User: How does a small helical protein grip a surface where greasy side chains lie right beside charged ones? The target is a GNAT family N-acetyltransferase from Oceanobacillus, and the binder is a 64-residue minibinder.

Target sequence: MKVMPVKHATYEQLDDFLTRNDRIDKPLLFDKGFVVEIGGRIEASFILDELDSGGYWLKQLYITQSHAAKLPVLLETILQIARKQEAKIVYVHSHQPVVDILLESLDFQQEKNKQNIPEKSVTSGCWWSYHVS

Starting binder: QKKSKHFLKMLKKMSKEDRKLLIKLRKLLRRYKKAPKDDRAEVIKEFQEVFDELFKNFEYEINV

In silico complex, binder last:
Amino acid sequence: MKVMPVKHATYEQLDDFLTRNDRIDKPLLFDKGFVVEIGGRIEASFILDELDSGGYWLKQLYITQSHAAKLPVLLETILQIARKQEAKIVYVHSHQPVVDILLESLDFQQEKNKQNIPEKSVTSGCWWSYHVS
Amino acid sequence: QKKSKHFLKMLKKMSKEDRKLLIKLRKLLRRYKKAPKDDRAEVIKEFQEVFDELFKNFEYEINV
């Protein structure tokens, strides 16, 4: 499993991935995104969006079905990347039971106070946070 | 560790089959956290079996 900024991937690798996954927000991915290479093929992507307060918002985490079981490892790797970028906290928004279970099991804490979340206009689902340091 | 009210509410809304798979997933994640790094590959293999079964029963896409 190799995680890299989108700009380090070849056009061929990116075209293969984006053709298979046409719902991905391409401008944001190319600006702030990372891709995950597994077995020589891009199989996941995510965005670490830096917030004004020194936190990060983990957005648009996508993994192909055949590699979904690697999500715990990927999430731990993302937290290591955030730590290297001097993040104090990582936020995640979830609408899905499987994601909620993953986040809780990896010691993310559910955010119940709307004043702490990255985007107050997002009112459905659950917000989660992880203190990196 | 207590199950959250959110998790219990989600379980009540799901089919019996999906509920069993999510409970199994949660148990596997607890083993993943406790396992030495050298043993985690076997736990990941068991995860993949659970995810393969979930995707057989409905279209499911992991997004956050």
């Amino acid at each position: 499993m190799k995680v890299m900024p989108v700009k380090h991937a070849t056009y061929e690798q990116l075209d293969d991935f984006l053709t298979r996954n046409d719902r991905i927000d391409k401008p944001l991915l190319f600006d702030k995104g990372f891709v995950v290479e597994i077995g020589g093929r891009i199989e996941a992507s995510f965005i670490l969006d830096e917030l004004d307060s020194g936190g990060y918002w983990l957005k648009q985490l996508y993994i192909t079905q055949s590699h979904a079981a690697k999500l715990p490892v990927l999430l731990e790797t993302i937290l290591q990347i955030a730590r290297k970028q001097e993040a104090k906290i990582v936020y995640v928004h979830s609408h899905q039971p499987v994601v909620d279970i993953l986040l809780e099991s990896l010691d993310f804490q559910q955010e119940k106070n709307k004043q702490n979340i990255p985007e107050k206009s997002v009112t459905s689902g659950c917000w989660w946070s992880y203190h990196v340091s | 560790q207590k199950k959250s009210k959110h998790f219990l509410k989600m379980l009540k809304k799901m089919s019996k089959e999906d509920r069993k798979l999510l409970i199994k997933l949660r148990k596997l994640l607890r083993r993943y956290k406790k396992a030495p790094k050298d043993d985690r590959a076997e736990v990941i293999k068991e995860f993949q079996e659970v995810f393969d079964e979930l995707f057989k029963n409905f279209e499911y896409e992991i997004n956050v």

Reply: It has to cover the nonpolar groups while leaving the charges either wet or paired. The starting binder lays three helices across target Ala69, Pro72, Val98 and Ile101, meets Glu76, Glu104 and Asp107 with basic side chains, and runs its tail along a target strand. All structures and binding effects here are computed, not measured. Each design is compared with its parent, the best binder so far.

User: Does L22M+L25V+F47Y improve affinity for the target?

Reply: No, predicted affinity is steady, so the parent stays. In binder helix 2, Met22 covers target Val98 and Ile101 as leucine does, while the shorter Val25 leaves Val98 and only grazes Ile101. In helix 3, Tyr47 keeps phenylalanine's contacts with target Ala69 and Pro72. Much the same nonpolar surface appears to stay covered.

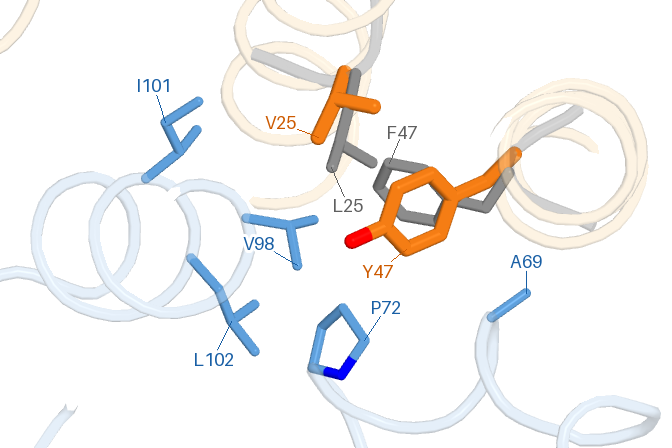
F47Y and L25V near target Ala69, Pro72, Val98 and Ile101, with old side chains gray, new ones orange and target residues blue. Dashes in these pictures mark polar contacts in a single prediction; a bond that most other predictions lack is treated as absent in the text.

User: Is R26K better, worse or the same as the parent?

Reply: The same, by prediction, and it is not kept. Binder Arg26, in helix 2, lies against target Ile101 and forms a salt bridge with Glu104. Lysine loses the first contact but keeps the bridge, which suggests that either positive side chain serves.

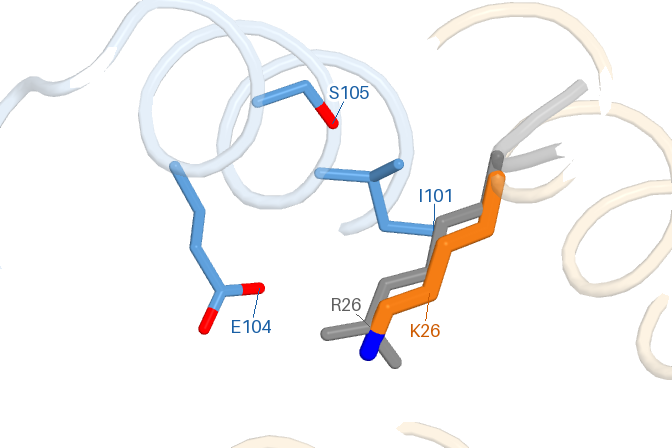
R26K beside target Ile101, Glu104 and Ser105.

User: How would binding shift with F51L?

Reply: It is predicted to strengthen greatly, and this becomes the parent. Binder Phe51, in helix 3, touches target Ala68, Ala69 and Val98, whereas leucine touches just the alanines. Contacts alone don't explain the gain. Perhaps a smaller, nonaromatic side chain lets the helix settle more comfortably against this stretch.

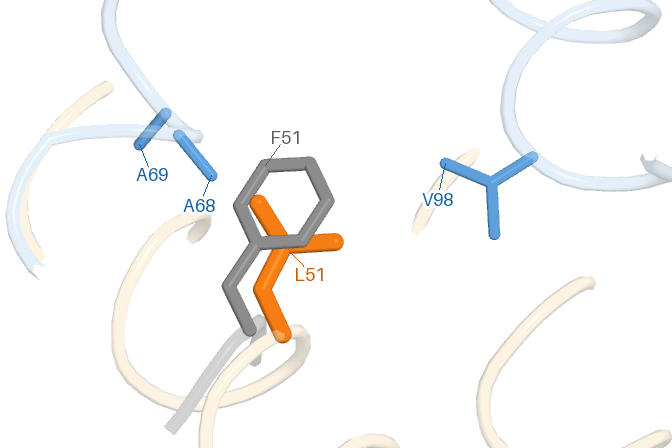
F51L with target Ala68, Ala69 and Val98.

User: Does K3F+L29Q raise affinity?

Reply: No, predicted affinity drops sharply, and the pair is discarded. Binder Lys3, near the N-terminus, only brushes target Glu104, but Leu29 in helix 2 nestles among Pro72, Ile101, Leu102 and Ser105. The mutant has no reliable modelled placement, so its contacts are unknown. A polar amide in that largely greasy spot is a plausible cause, though neither mutation is tested alone.

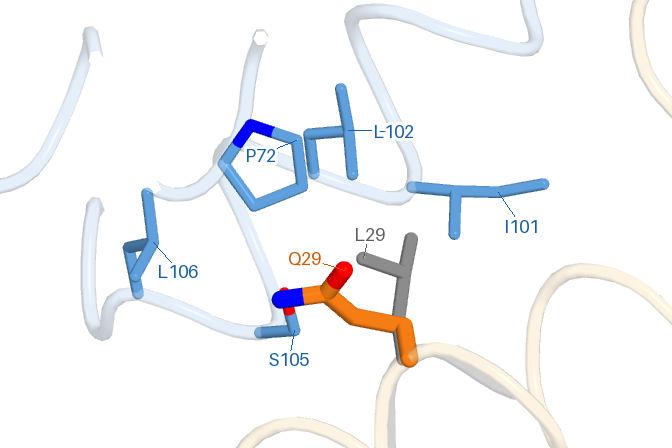
L29Q among target Pro72, Ile101, Leu102 and Ser105.

User: How does H6Y+F7I compare with the parent?

Reply: It is predicted to bind better, and both mutations carry forward. In this parent's helix 1, His6 touches only target Cys126 and Phe7 only Ile101. Tyr6 hydrogen-bonds to target Asp100 and also lies against Gln110, Cys126 and Trp128, while Ile7 reaches Asp100, Ile101, Glu104 and Trp128. Binder Met10 picks up Ile101 too. Tyrosine's ring and hydroxyl seem suited to this mixed surface, but the credit belongs to the pair.

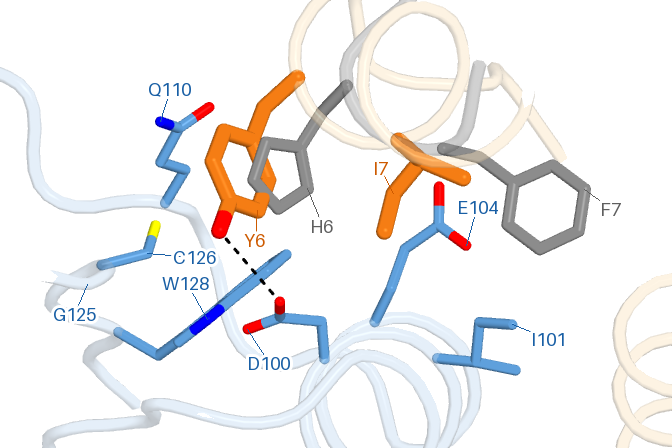
H6Y and F7I with target Asp100, Ile101, Gln110, Cys126 and Trp128.

User: What would Q48T do to binding?

Reply: It would likely weaken it, so glutamine stays. From helix 3, binder Gln48 hydrogen-bonds to the backbone of target Gln65 and Ala69. Threonine hardly reaches Ala69 and makes neither bond. It is polar too, but apparently too short, and a few new nonpolar contacts elsewhere don't compensate.

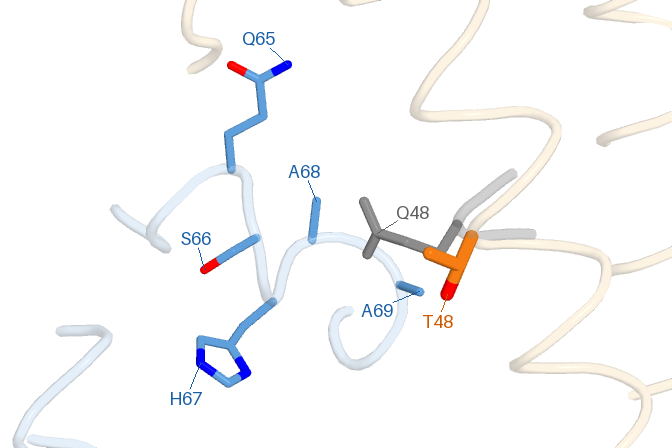
Q48T beside the target stretch from Gln65 to Ala69.

User: Does E61M improve affinity?

Reply: No, computed affinity holds steady, and the parent stands. Binder Glu61, in the tail, has a salt bridge with target Arg23 and a backbone hydrogen bond to Gln96. Methionine trades both for contact with target Tyr62. The bridge seems dispensable, perhaps because water competes well for those charges.

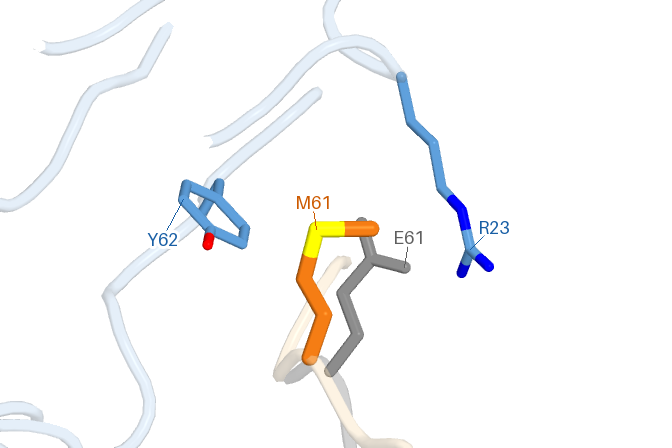
E61M near target Arg23 and Tyr62.

User: Is V64M better, worse or the same?

Reply: Better, by prediction, and it becomes the parent. The binder's last residue, Val64, pairs its backbone with target Gln60 and tucks against Leu61, Val92 and Val99. Methionine keeps all that, adds backbone pairing with Leu61 and reaches Leu75. Its longer, flexible side chain probably fills this hydrophobic pocket more fully.

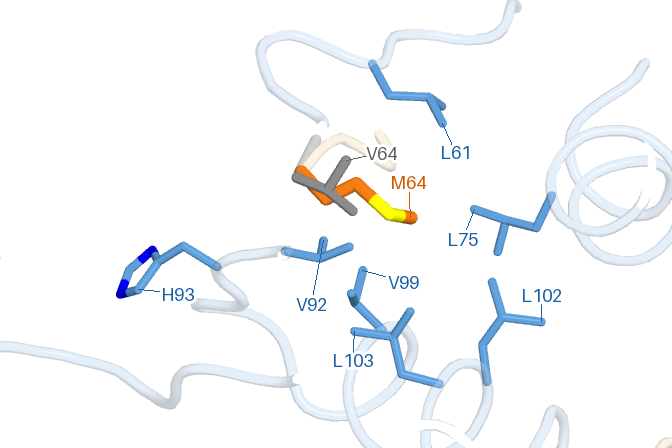
V64M among target Leu61, Leu75, Val92 and Val99.

User: How would binding respond to R26F+E61K?

Reply: It would likely weaken, and the pair is not kept. Binder Phe26 still touches target Ile101 but cannot form arginine's salt bridge with Glu104. Binder Lys61 keeps the backbone bond to target Gln96 while losing Arg23 and Tyr62. Two salt bridges go at once, so this design cannot apportion the loss.

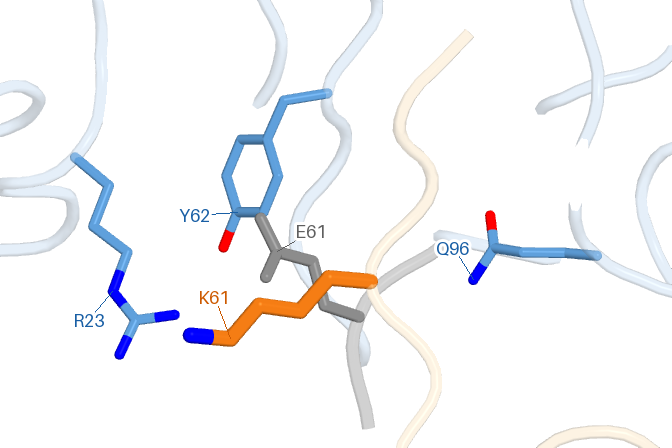
E61K near target Arg23, Tyr62 and Gln96.

User: Does R26F alone improve affinity?

Reply: No, predicted affinity drops, and Arg26 stays. The ring again touches only target Ile101, and the bridge to Glu104 is gone. Since lysine keeps that bridge at no apparent cost, the lost charge pair is the likely cause in this parent. This mutation could account for the previous result by itself.

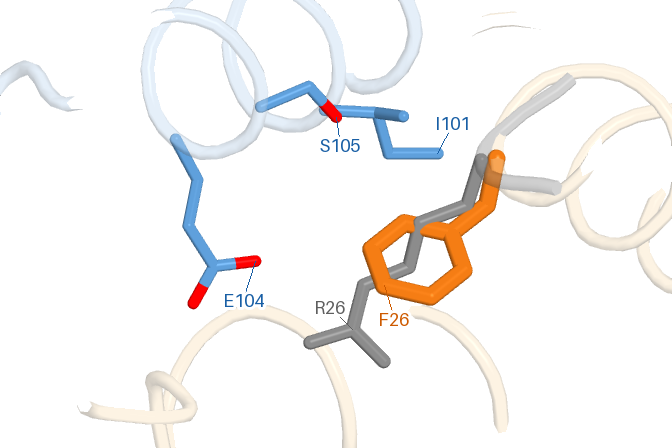
R26F beside target Ile101, Glu104 and Ser105.

User: Where does R26F+Y60M stand against the parent?

Reply: It is predicted to bind worse and is set aside. In the binder's tail, Met60 keeps tyrosine's hydrogen bond to target Gln65, which uses the binder's backbone. Phe26 again gives up target Glu104, and nothing suggests that methionine makes up for it.

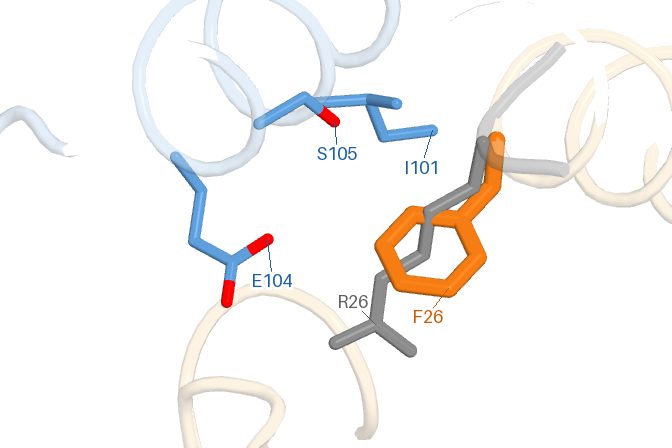
R26F with target Ile101, Glu104 and Ser105.

User: How would binding shift with L29V+F47I+E61K?

Reply: It would probably strengthen, and all three carry forward. Binder Val29 leaves target Pro72, Ile101 and Leu102 and rests on Ser105 and Leu106. Ile47 keeps target Ala69 but lets go of Pro72. Lys61 loses the Arg23 bridge while retaining Tyr62 and Gln96.

Elsewhere, binder Leu25 moves from target Val98 to Ile101, and Arg30 gains contact with Ser105 and a salt bridge with Asp107. The smaller hydrophobic side chains may let helix 2 reseat, but no single mutation can be credited.

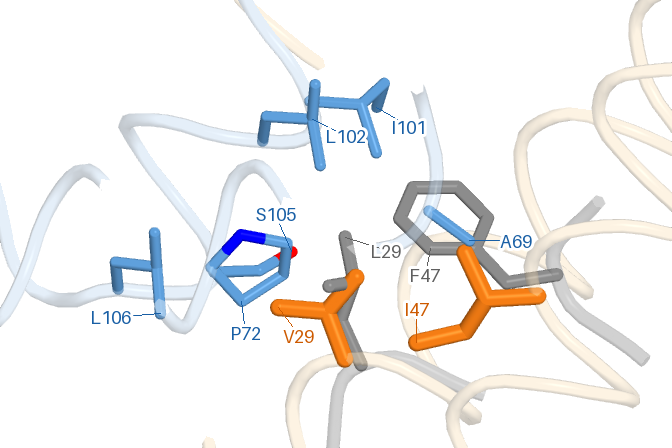
L29V and F47I with target Ala69, Pro72, Ser105 and Leu106.

User: Does M14Q raise affinity?

Reply: No, predicted affinity is unchanged, and methionine stays. Binder Met14, in the loop after helix 1, leans on target Pro97, and so does glutamine. A side chain of similar length seems sufficient, even with a polar tip.

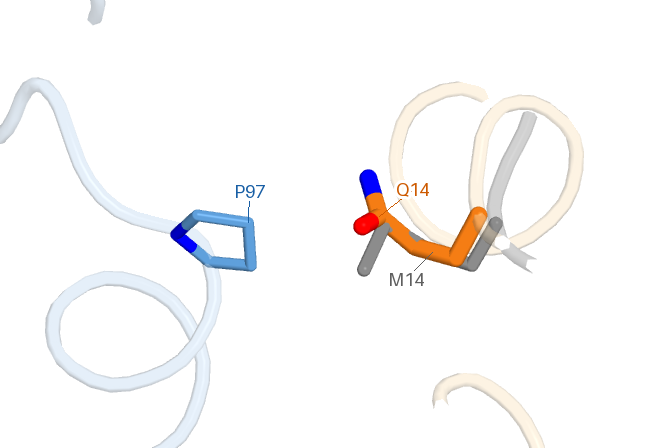
M14Q beside target Pro97.

User: Is K61I better, worse or the same?

Reply: The same in the predictions, so Lys61 remains. Isoleucine loses contact with target Tyr62 but keeps the backbone hydrogen bond to Gln96. Together with E61M, this suggests that binder position 61 cares little about charge.

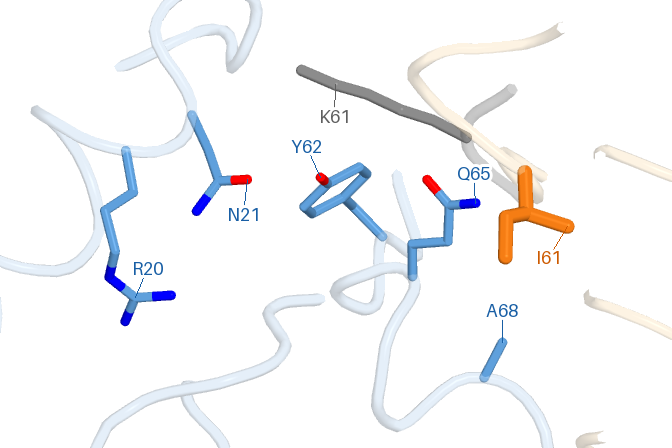
K61I near target Arg20, Asn21, Tyr62 and Gln65.

User: What would R26F do to binding in the current parent?

Reply: It would probably not shift it, and Arg26 stays. The salt bridge is lost as before, but the ring now lies against target Glu104 and Ser105 as well as Ile101, and binder Ser4 gains a backbone hydrogen bond to Glu104. These contacts may offset the loss. A mutation's predicted cost can depend on its neighbours.

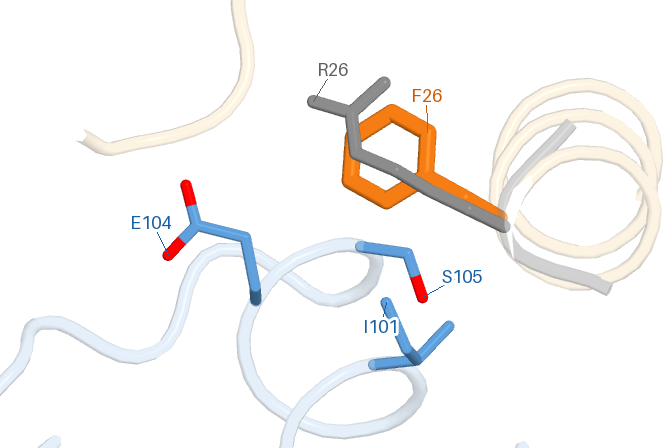
R26F against target Ile101, Glu104 and Ser105.

User: Does R30H+I44M+Y60Q improve affinity?

Reply: No, modelled affinity is steady, and none is kept. Binder His30 still touches target Ser105 but loses the Asp107 bridge. Met44, in helix 3, moves from target Ala69 to Lys70, and Gln60 exchanges the bond to Gln65 for a glancing contact with Gln96. Gains elsewhere, including a hydrogen bond from binder Lys33 to the backbone of target Ser105, may balance the losses.

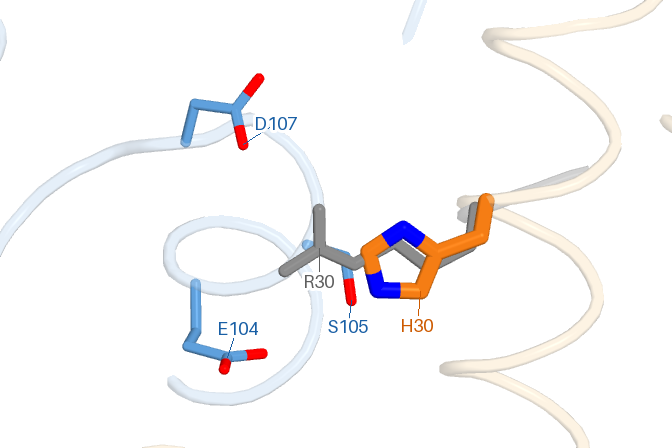
R30H near target Glu104, Ser105 and Asp107.

User: How does M14Q+Y60F+I62A compare?

Reply: It is predicted to bind about the same, so the parent stands. Binder Gln14 again keeps target Pro97. In the tail, Ala62 gives up target Leu71 and pairs its backbone with Leu61, while Phe60 loses the Gln65 bond and covers Ile63 and Leu71. The ring seems to take over the isoleucine's job.

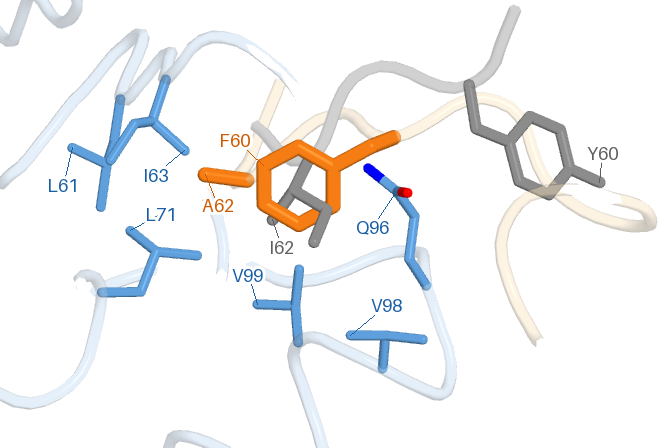
I62A and Y60F near target Leu61, Ile63 and Leu71, with the old binder laid onto the new pose.

User: How would binding change with Y6F+I7T+Y32R?

Reply: It is predicted to weaken greatly, and the design is dropped. Binder Phe6 lacks the hydroxyl that bonds to target Asp100, Thr7 is smaller and more polar than isoleucine, and neither holds a stable contact. In helix 2, Tyr32 covers target Pro72 and Val73 and hydrogen-bonds to Glu76, whereas arginine offers only a salt bridge to Glu76. Binder Arg40 loses its own bridge to Glu76, and Arg30 its bridge to Asp107. Two anchors seem disturbed together, so the blame cannot be divided.

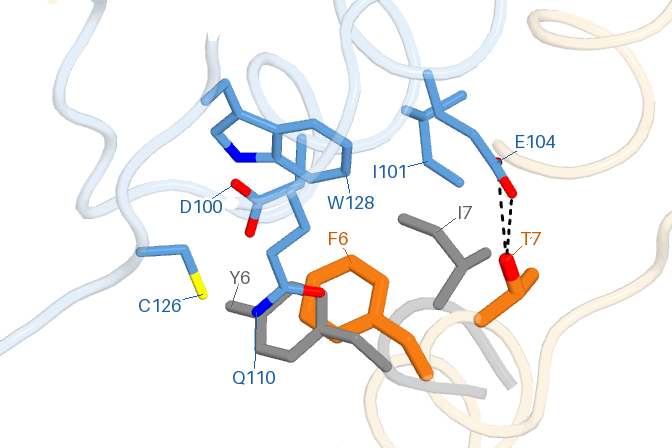
Y6F and I7T with target Asp100, Ile101, Gln110, Cys126 and Trp128.

User: Does I7S+F55R+F58H improve affinity?

Reply: No, predicted affinity drops, and the parent stays. Binder Ser7 loses all of isoleucine's contacts, while Tyr6 slips off target Gln110 and Trp128, and Met10 off Ile101. In helix 3, Arg55 keeps target Gln65 but loses Val98, and His58 gives up a faint contact with Gln65. Loosening of helix 1 is a plausible cause, though it is not isolated.

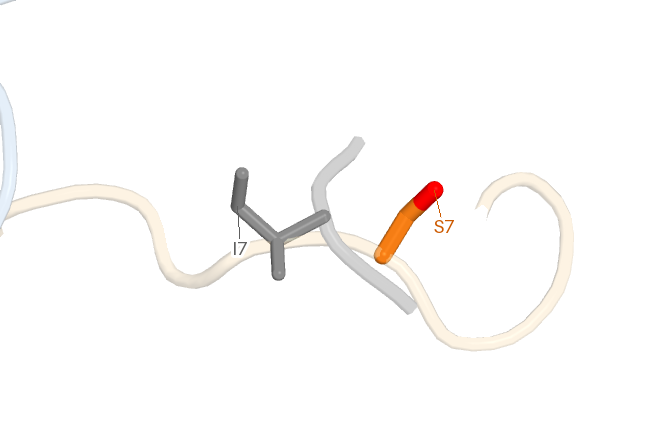
I7S with the old binder laid onto the new pose and no target residue close enough to draw.

User: Which design is best overall?

Reply: The one carrying H6Y+F7I+L29V+F47I+F51L+E61K+V64M. It is predicted to bind far better than the start, with a confidently modelled interface.

Final binder: QKKSKYILKMLKKMSKEDRKLLIKLRKLVRRYKKAPKDDRAEVIKEIQEVLDELFKNFEYKINM

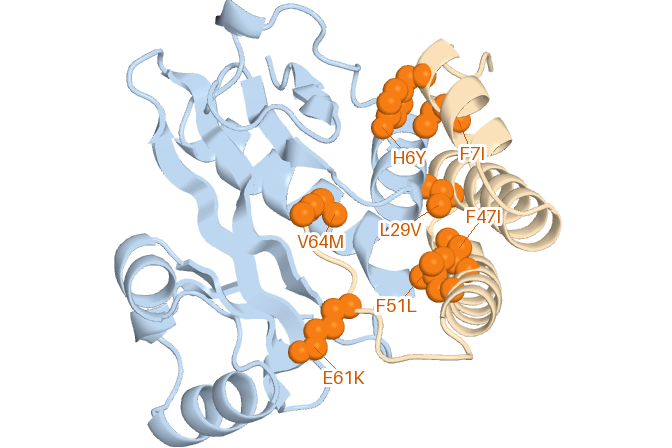
The final complex, with the target pale blue, the binder pale orange and side chains that differ from the start as orange spheres.

User: What does this target want from a binder?

Reply: The predictions favor moderately sized aliphatic side chains over its central helices. The clearest case is binder Leu51 against target Ala68 and Ala69, with Val29 and Ile47 supported only as part of a group. They also favor binder Tyr6 and Ile7 together at target Asp100, Ile101 and Trp128, the long reach of Gln48 to the target backbone, and Met64 in the pocket of target Leu61, Val92 and Val99.

Binder Tyr32 looks worth keeping over target Pro72, Val73 and Glu76. A positive side chain at binder position 26 is the safer partner for target Glu104, though phenylalanine is tolerated in the final setting. Binder positions 14 and 61 appear permissive.

The predictions disfavor phenylalanine at binder position 51 and threonine at 48. Polar replacements at 7 and 29, and arginine at 32, also look risky, although each appears only alongside other mutations.